The target was bacterial molybdopterin converting factor subunit 1, a small sulfur carrier in molybdenum cofactor synthesis. Its site combined strands, loops and part of a helix, with hydrophobic side chains lying among charged ones.

The target sequence was: MKTVTIRYFAVLRERRGLAVEQKTTSCETVRELVDTLIAEHRLGLPSALIRVAIDHEFVDPADPLQEGSELVLIPPVAGG

The starting binder, an antibody Fv, was: VH: QVQLQESGPGLVKPSQTLSLTCSFSGFSVSTKLQEWGWIRQPSGKGLEWLAYIYFEEIPEYNPSLKSRLTISKDTSKNQVSLKITSVTAADTAVYFCARGLSGTFDYWGQGTLVTVSS VL: DIQMTQSTSSLSASVGDRVTITCRASQRVGGYLAWYQQKPGKAVKLLIYYANKLGSGVPSRFSGSGSGTDYTLTISSLQQEDFATYFCQQEYYFPPTFGQGTKLEIK

The predicted pose of the binder on its target:
Amino acid sequence: MKTVTIRYFAVLRERRGLAVEQKTTSCETVRELVDTLIAEHRLGLPSALIRVAIDHEFVDPADPLQEGSELVLIPPVAGG
Amino acid sequence: QVQLQESGPGLVKPSQTLSLTCSFSGFSVSTKLQEWGWIRQPSGKGLEWLAYIYFEEIPEYNPSLKSRLTISKDTSKNQVSLKITSVTAADTAVYFCARGLSGTFDYWGQGTLVTVSS
Amino acid sequence: DIQMTQSTSSLSASVGDRVTITCRASQRVGGYLAWYQQKPGKAVKLLIYYANKLGSGVPSRFSGSGSGTDYTLTISSLQQEDFATYFCQQEYYFPPTFGQGTKLEIK
Repeated sequence: MKTVTIRYFAVLRERRGLAVEQKTTSCETVRELVDTLIAEHRLGLPSALIRVAIDHEFVDPADPLQEGSELVLIPPVAGG
Repeated sequence: QVQLQESGPGLVKPSQTLSLTCSFSGFSVSTKLQEWGWIRQPSGKGLEWLAYIYFEEIPEYNPSLKSRLTISKDTSKNQVSLKITSVTAADTAVYFCARGLSGTFDYWGQGTLVTVSS
Repeated sequence: DIQMTQSTSSLSASVGDRVTITCRASQRVGGYLAWYQQKPGKAVKLLIYYANKLGSGVPSRFSGSGSGTDYTLTISSLQQEDFATYFCQQEYYFPPTFGQGTKLEIK
């Protein structure tokens, strides 16, 4: 079990109802966590459209999920 | 040495657009994945969060002011800008820019006073 | 919006005193609570984030505590440079909101 922090922006925050939360999970990869969050909270976007940043850098969805990490979930950008 | 510096007009007439610029330098990490925000403080009053911009160009706005605010970032100039349309006396405040770190603001500018008066 | 209430607007103290400043949120904020120090003409300084984590370069005499709706900032031995205004801020709910401030004055 790992405890991580999840930060939501824009439509993801609106659908989740929170800007930030802590979650304890058995997920092994970033992709698994994102898929879980979409299903549990009805975020309404496929995981392929959601990018994840940790420590101000984009991460690979296959990257291992690390204890204590803070994941920023980034929805599609609406124009520049 | 981390530095943020606000620049603004000082005085703006009611109904006009207030434009503010924040110049930033001295950060040891890439600035394009950081949060940059604006907070204001009316004289003798508390702080009010206005907006931040994240991950190149994802803006977020205070819902009470959203229709009047526009935040933008120019990465080539290391600048973040805020516009507030249709200003009134209620918009008189010291305006701060700040860098976000995991949802808190760890570096702030010194603030710039903007007065809205006829 | 979540209301952040600092019930004391000003507080007088002497160098060396232990000082406690309180902040109450209108709803639980899950420990997503920060404290800031503001001095006139100076940039605001982050002291505490996540309720109890010390900001970079912040002296160890500063500490934060609390959970749920009730949070405190403690200065264990007040120094000359600590006379300032202190604000709490929550980020659990959107938008982020600040307390109105507590001014710490020399006695």

Residues were numbered sequentially along each chain, not by an antibody scheme; binder residues are marked heavy or light, and all others belong to the target. Every structure and binding effect described here was computed rather than measured.

In the starting model, heavy L33, Y52, Y54 and F55 covered a largely hydrophobic surface made up of target F9, H56, F58, V72 and I74, while the light chain lay along target L18 to Q22. This design was the initial running best.

Trial 1 swapped E to Q at light position 91, where the glutamate had formed a salt bridge with target R7. Checked in silico, it looked like a wash and was not kept. The glutamine only grazed target A19 and V20, but heavy E35 took over the bridge to R7, which probably offset the loss.

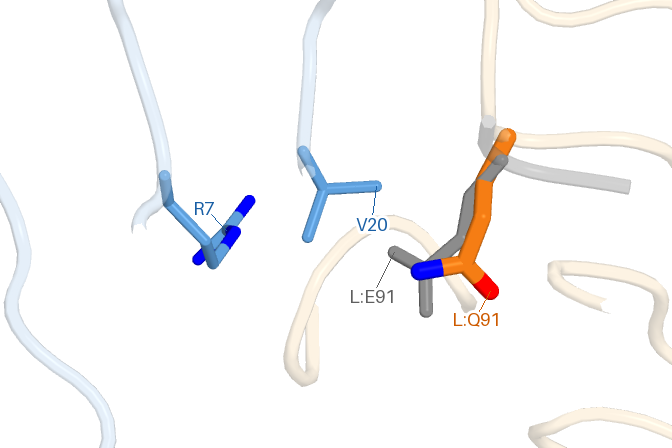
E to Q at light position 91 is shown near target R7 and V20, with the old side chain gray, the new one orange and target residues blue. Each close-up shows one of several predicted models, with close polar atoms joined by dashes; the text follows the consensus of the predictions, so the two can differ.

Trial 2 swapped Y to M at light position 93, whose ring had rested on target L18. The prediction: no real change in binding, so the tyrosine stayed. Methionine also lay against L18, suggesting that this contact needed nonpolar bulk more than an aromatic ring.

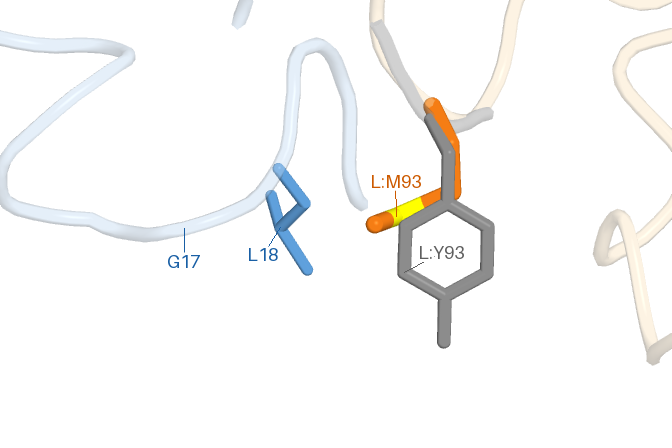
Y to M at light position 93 is shown near target G17 and L18.

Trial 3 swapped E to W at heavy position 35, which had only brushed target F9. In predicted binding, the variant was essentially unchanged, and it was set aside. The tryptophan packed against F9, and heavy E56 gained a salt bridge to target R51; why these additions brought no benefit was unclear.

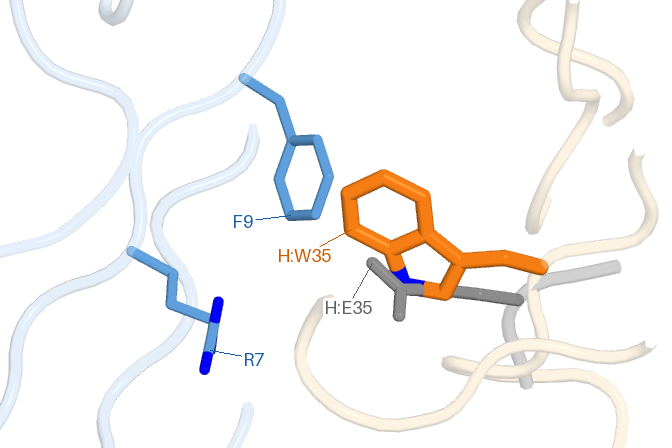
E to W at heavy position 35 is shown near target R7 and F9.

Trial 4 combined E to Y at heavy position 60 with S to Y at heavy position 102. The glutamate had paired with target R13 and hydrogen-bonded to the A10 backbone, while the serine had hydrogen-bonded to target E70 and, through its backbone, to R7. Judged against the running best, the variant's modelled hold was far looser. No reliable arrangement of the complex emerged, and this trial alone could not apportion the loss.

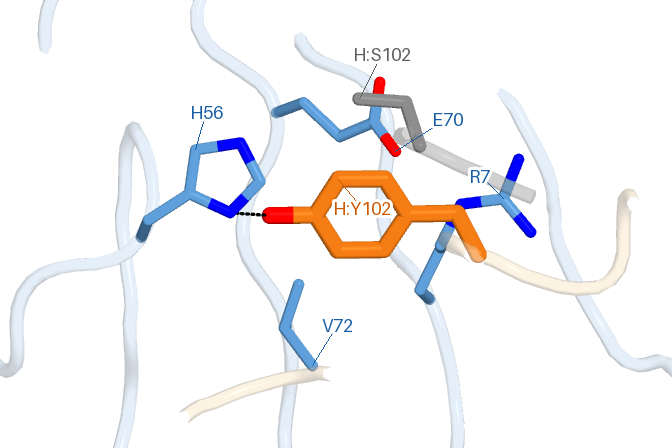
S to Y at heavy position 102 is shown near target R7, H56, E70 and V72.

Trial 5 swapped Q to D at heavy position 34, which had made no lasting contact with the target. The binder bearing it was predicted to engage about as tightly as the running best, which was retained. The aspartate found no steady partner either, probably explaining the indifference.

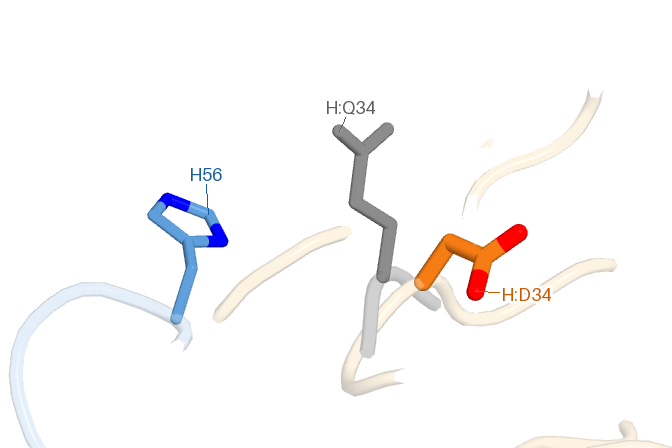
Q to D at heavy position 34 is shown with target H56.

Trial 6 combined Y to L at light position 92 with F to Q at light position 94. The tyrosine had covered target L18 and V20 and shared a backbone hydrogen bond with A19; the phenylalanine had leaned on target R13. Checked computationally, the pair looked like a large downgrade. The binder could not be placed with confidence, perhaps because one loop had lost two rings, though their shares were not separable.

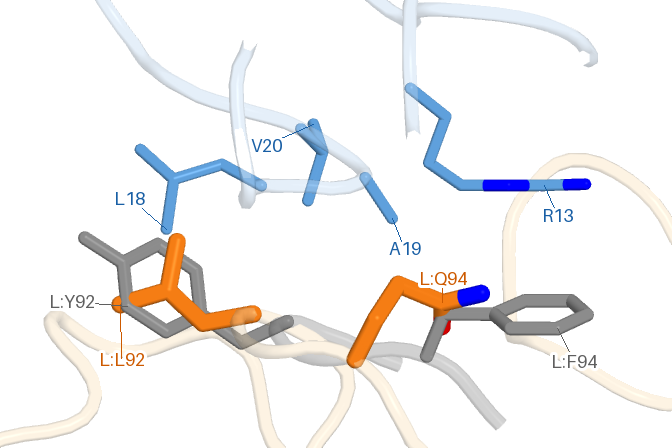
Y to L at light position 92 and F to Q at light position 94 are shown near target R13, L18, A19 and V20.

Trial 7 swapped Y to S at light position 93, the partner of target L18. The computed verdict: a worse binder. Its placement was uncertain, but since methionine had been tolerated, serine was probably too short and polar to cover the leucine.

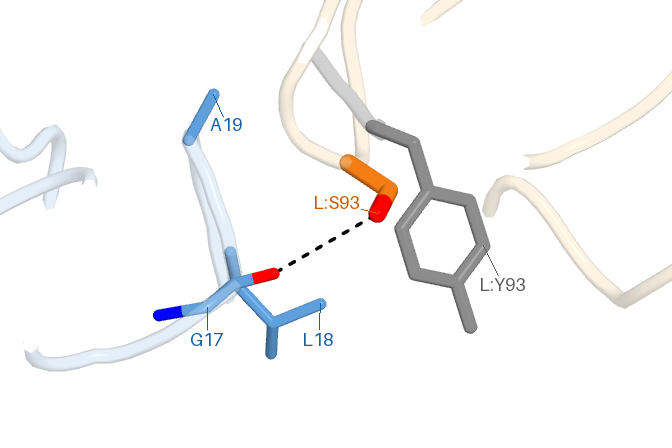
Y to S at light position 93 is shown near target G17, L18 and A19.

Trial 8 swapped Y to D at light position 32, where the tyrosine had lain on target V20 and E21 and hydrogen-bonded to the Q22 backbone. In predicted binding, the variant was severely impaired. No dependable pose was found; aspartate plausibly removed packing surface while bringing negative charge near E21.

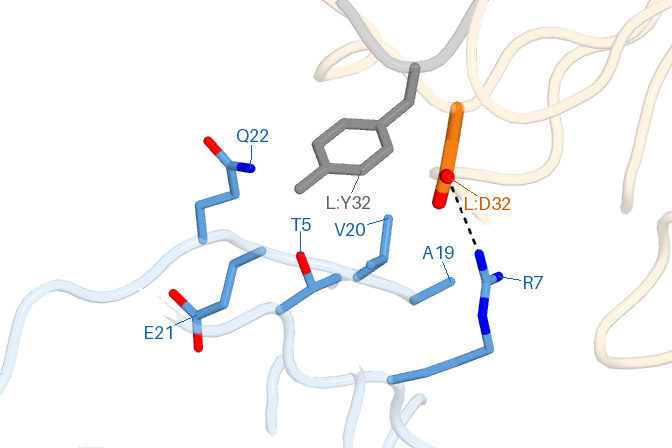
Y to D at light position 32 is shown near target T5, R7 and A19 to Q22.

Trial 9 swapped E to Y at heavy position 60 alone, replacing the partner of target R13 and the A10 backbone. Against the running best, its computed hold was far looser, with no trustworthy pose. This swap thus sufficed for a loss like that of trial 4, probably because a bulky neutral ring could not reproduce the carboxylate's salt bridge and hydrogen bond.

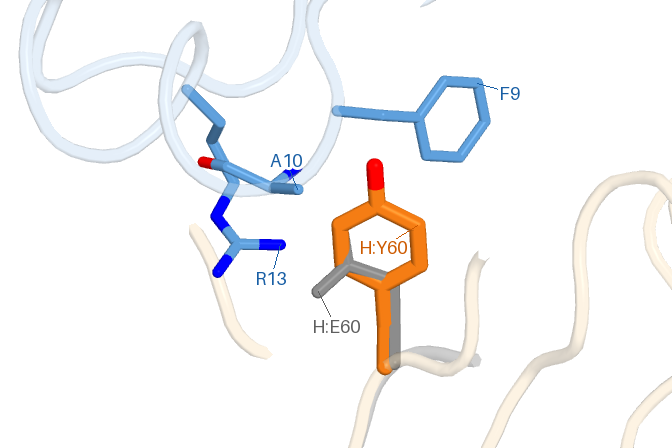
E to Y at heavy position 60 is shown laid onto the earlier design's pose, near target F9, A10 and R13.

Trial 10 swapped F to E at light position 94, whose ring had pressed against target R13. The binder bearing it was predicted to engage far less tightly than the running best, and its contacts could not be assigned reliably. Although glutamate can pair with arginine, R13 already had heavy E60, and a second acid may have repelled the first while sacrificing the ring's packing.

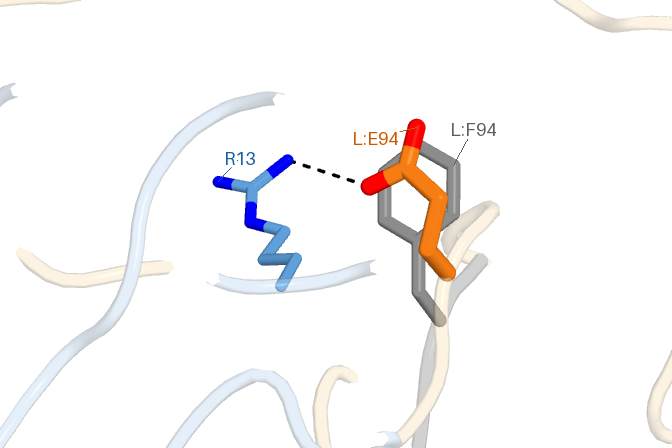
F to E at light position 94 is shown near target R13.

Trial 11 swapped Y to W at light position 92, which had touched target L18, A19 and V20. Checked in silico, it looked like a severe downgrade. No convincing complex emerged, so the cause remained open, but the larger indole may have disturbed the close backbone pairing with A19.

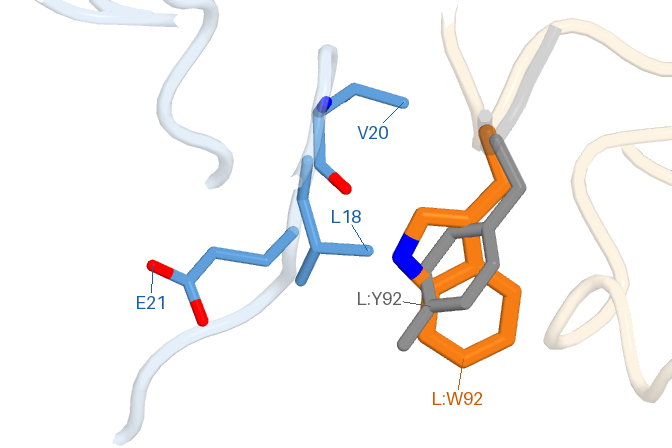
Y to W at light position 92 is shown laid onto the earlier design's pose, near target L18, V20 and E21.

Trial 12 swapped Y to F at light position 32, where tyrosine had covered target V20 and E21 and bonded to the Q22 backbone. The prediction: a far better binder, which replaced the start as the running best. Phenylalanine lost the hydrogen bond but packed against target T5, V20, E21 and Q22, while light Y50 gained packing on E70. Without its hydroxyl, the ring may have settled more snugly and cost less to remove from water.

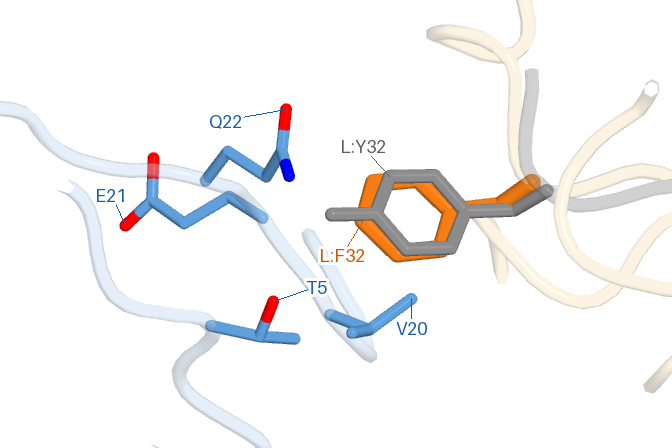
Y to F at light position 32 is shown near target T5, V20, E21 and Q22.

Trial 13 swapped E to Y at light position 91, the salt-bridge partner of target R7. In modelled binding, the variant was improved, and it became the running best. The tyrosine merely skimmed target A19 and V20, and heavy E35 again took up R7. Light Y50 moved from target E70 to pack and hydrogen-bond with Q22, and heavy S102 lost its bond to R7. Since glutamine had produced the same handover of R7 without benefit, the gain may have come from the wider rearrangement.

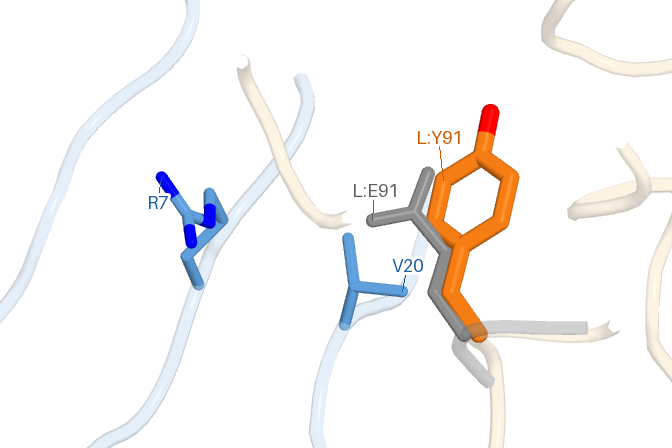
E to Y at light position 91 is shown near target R7 and V20.

Trial 14 combined S to Y at heavy position 102 with Y to I at light position 92. The serine had hydrogen-bonded to target E70, and the tyrosine had spanned target L18, V20 and E21 while pairing with the A19 backbone. Judged against the running best, the predicted hold was looser, and neither swap was kept. Heavy Y102 traded the hydrogen bond for packing on E70 and V72, while light I92 retained only L18 and the backbone bond. Either change could have been responsible.

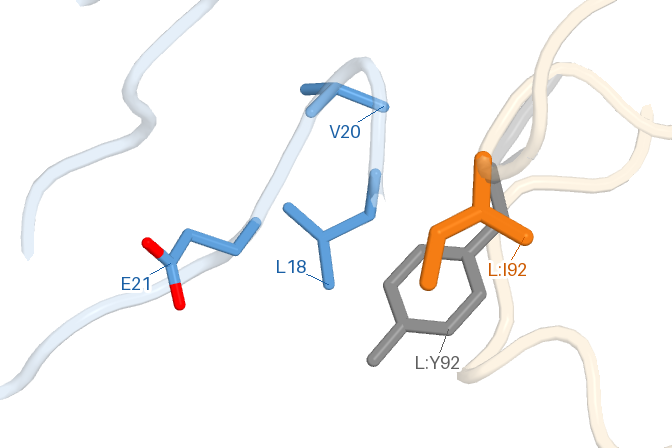
Y to I at light position 92 is shown near target L18, V20 and E21.

Trial 15 swapped L to N at heavy position 101, which had lacked a consistent target contact. The binder bearing it was expected to engage about as tightly as the running best, and the leucine stayed. Asparagine was similarly unengaged, suggesting that this side chain contributed little.

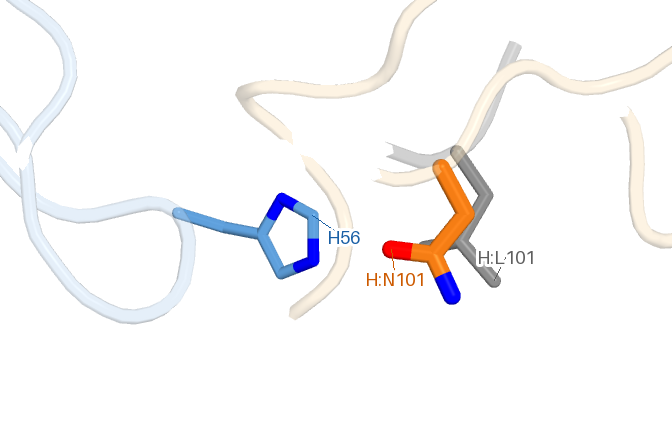
L to N at heavy position 101 is shown with target H56.

Trial 16 swapped F to V at light position 32, whose ring had covered target V20, E21 and Q22 in the running best. Checked computationally, it looked like a large downgrade and was dropped. Valine reached only V20. Light Y50 and Y91 gained packing there too, but light Y50 lost its bond to Q22, and heavy Y54 and E60 lost packing on target I74 and F9, respectively. A small hydrophobic group apparently could not replace the broad ring.

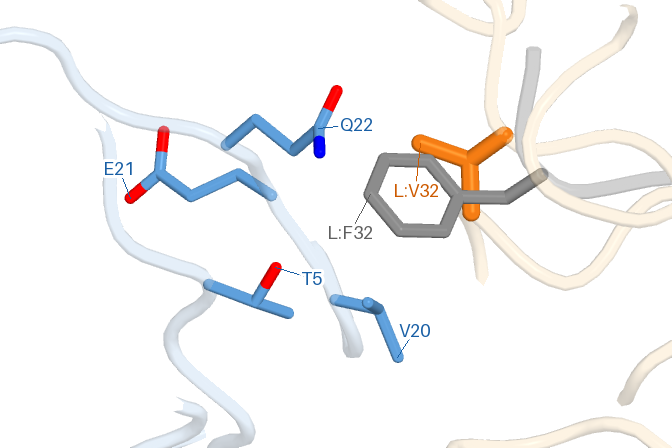
F to V at light position 32 is shown near target T5, V20, E21 and Q22.

Trial 17 combined F to N at heavy position 55 with Y to R at light position 50. The phenylalanine had rested on target A53, F58 and I74, and the tyrosine had packed and hydrogen-bonded with target Q22. The computed result: a better binder, and the new running best. Light R50 kept the hydrogen bond, while heavy N55 scarcely reached F58. Heavy E57 gained a salt bridge to target R51 and heavy I58 met target I74, so their loop may have settled more favorably, although neither swap could be credited alone.

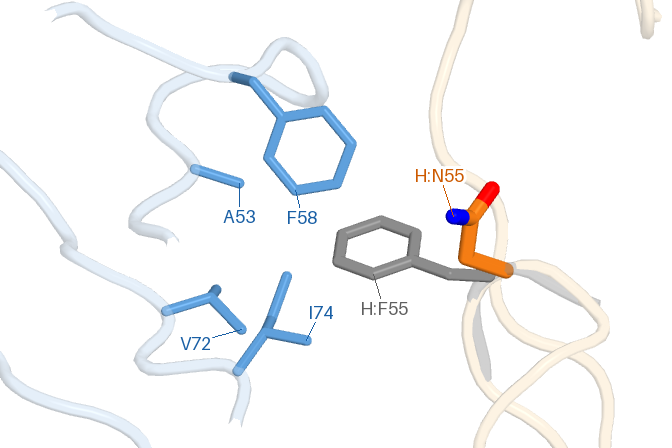
F to N at heavy position 55 is shown near target A53, F58, V72 and I74.

The best design overall carried Y to F at light position 32, Y to R at light position 50, E to Y at light position 91 and F to N at heavy position 55. Its predicted binding ranked far above the start's, and its interface was modelled with confidence.

Its sequence was: VH: QVQLQESGPGLVKPSQTLSLTCSFSGFSVSTKLQEWGWIRQPSGKGLEWLAYIYNEEIPEYNPSLKSRLTISKDTSKNQVSLKITSVTAADTAVYFCARGLSGTFDYWGQGTLVTVSS VL: DIQMTQSTSSLSASVGDRVTITCRASQRVGGFLAWYQQKPGKAVKLLIYRANKLGSGVPSRFSGSGSGTDYTLTISSLQQEDFATYFCQQYYYFPPTFGQGTKLEIK

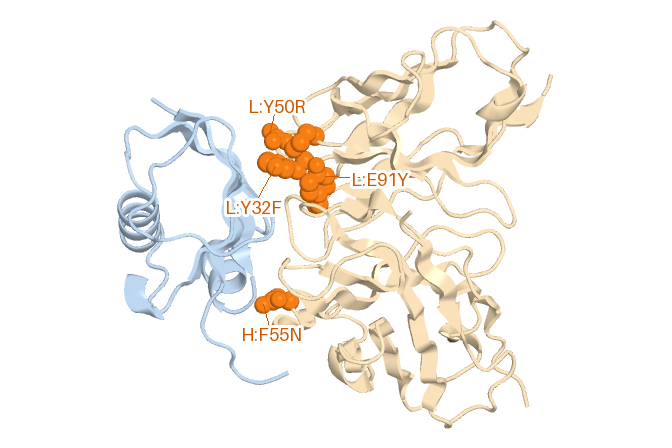
The final complex is shown with the target pale blue, the binder pale orange and the side chains that differ from the start as orange spheres.

Taken together, the predictions favored broad, well-fitted side chains along target L18 to Q22: phenylalanine at light 32, tyrosine at light 92 with its backbone paired to A19, and tyrosine or methionine at light 93. At target R13, they favored an acid at heavy 60 together with a ring at light 94. They also preferred tyrosine at light 91, with target R7 left to heavy E35, and heavy N55 with light R50 as a pair. Heavy L33, Y52 and Y54 covered the hydrophobic surface but were never varied, while heavy 34, 35 and 101 tolerated the swaps tried. The predictions argued against small side chains at light 32 and 93, acids at light 32 and 94, tryptophan at light 92 and tyrosine at heavy 60.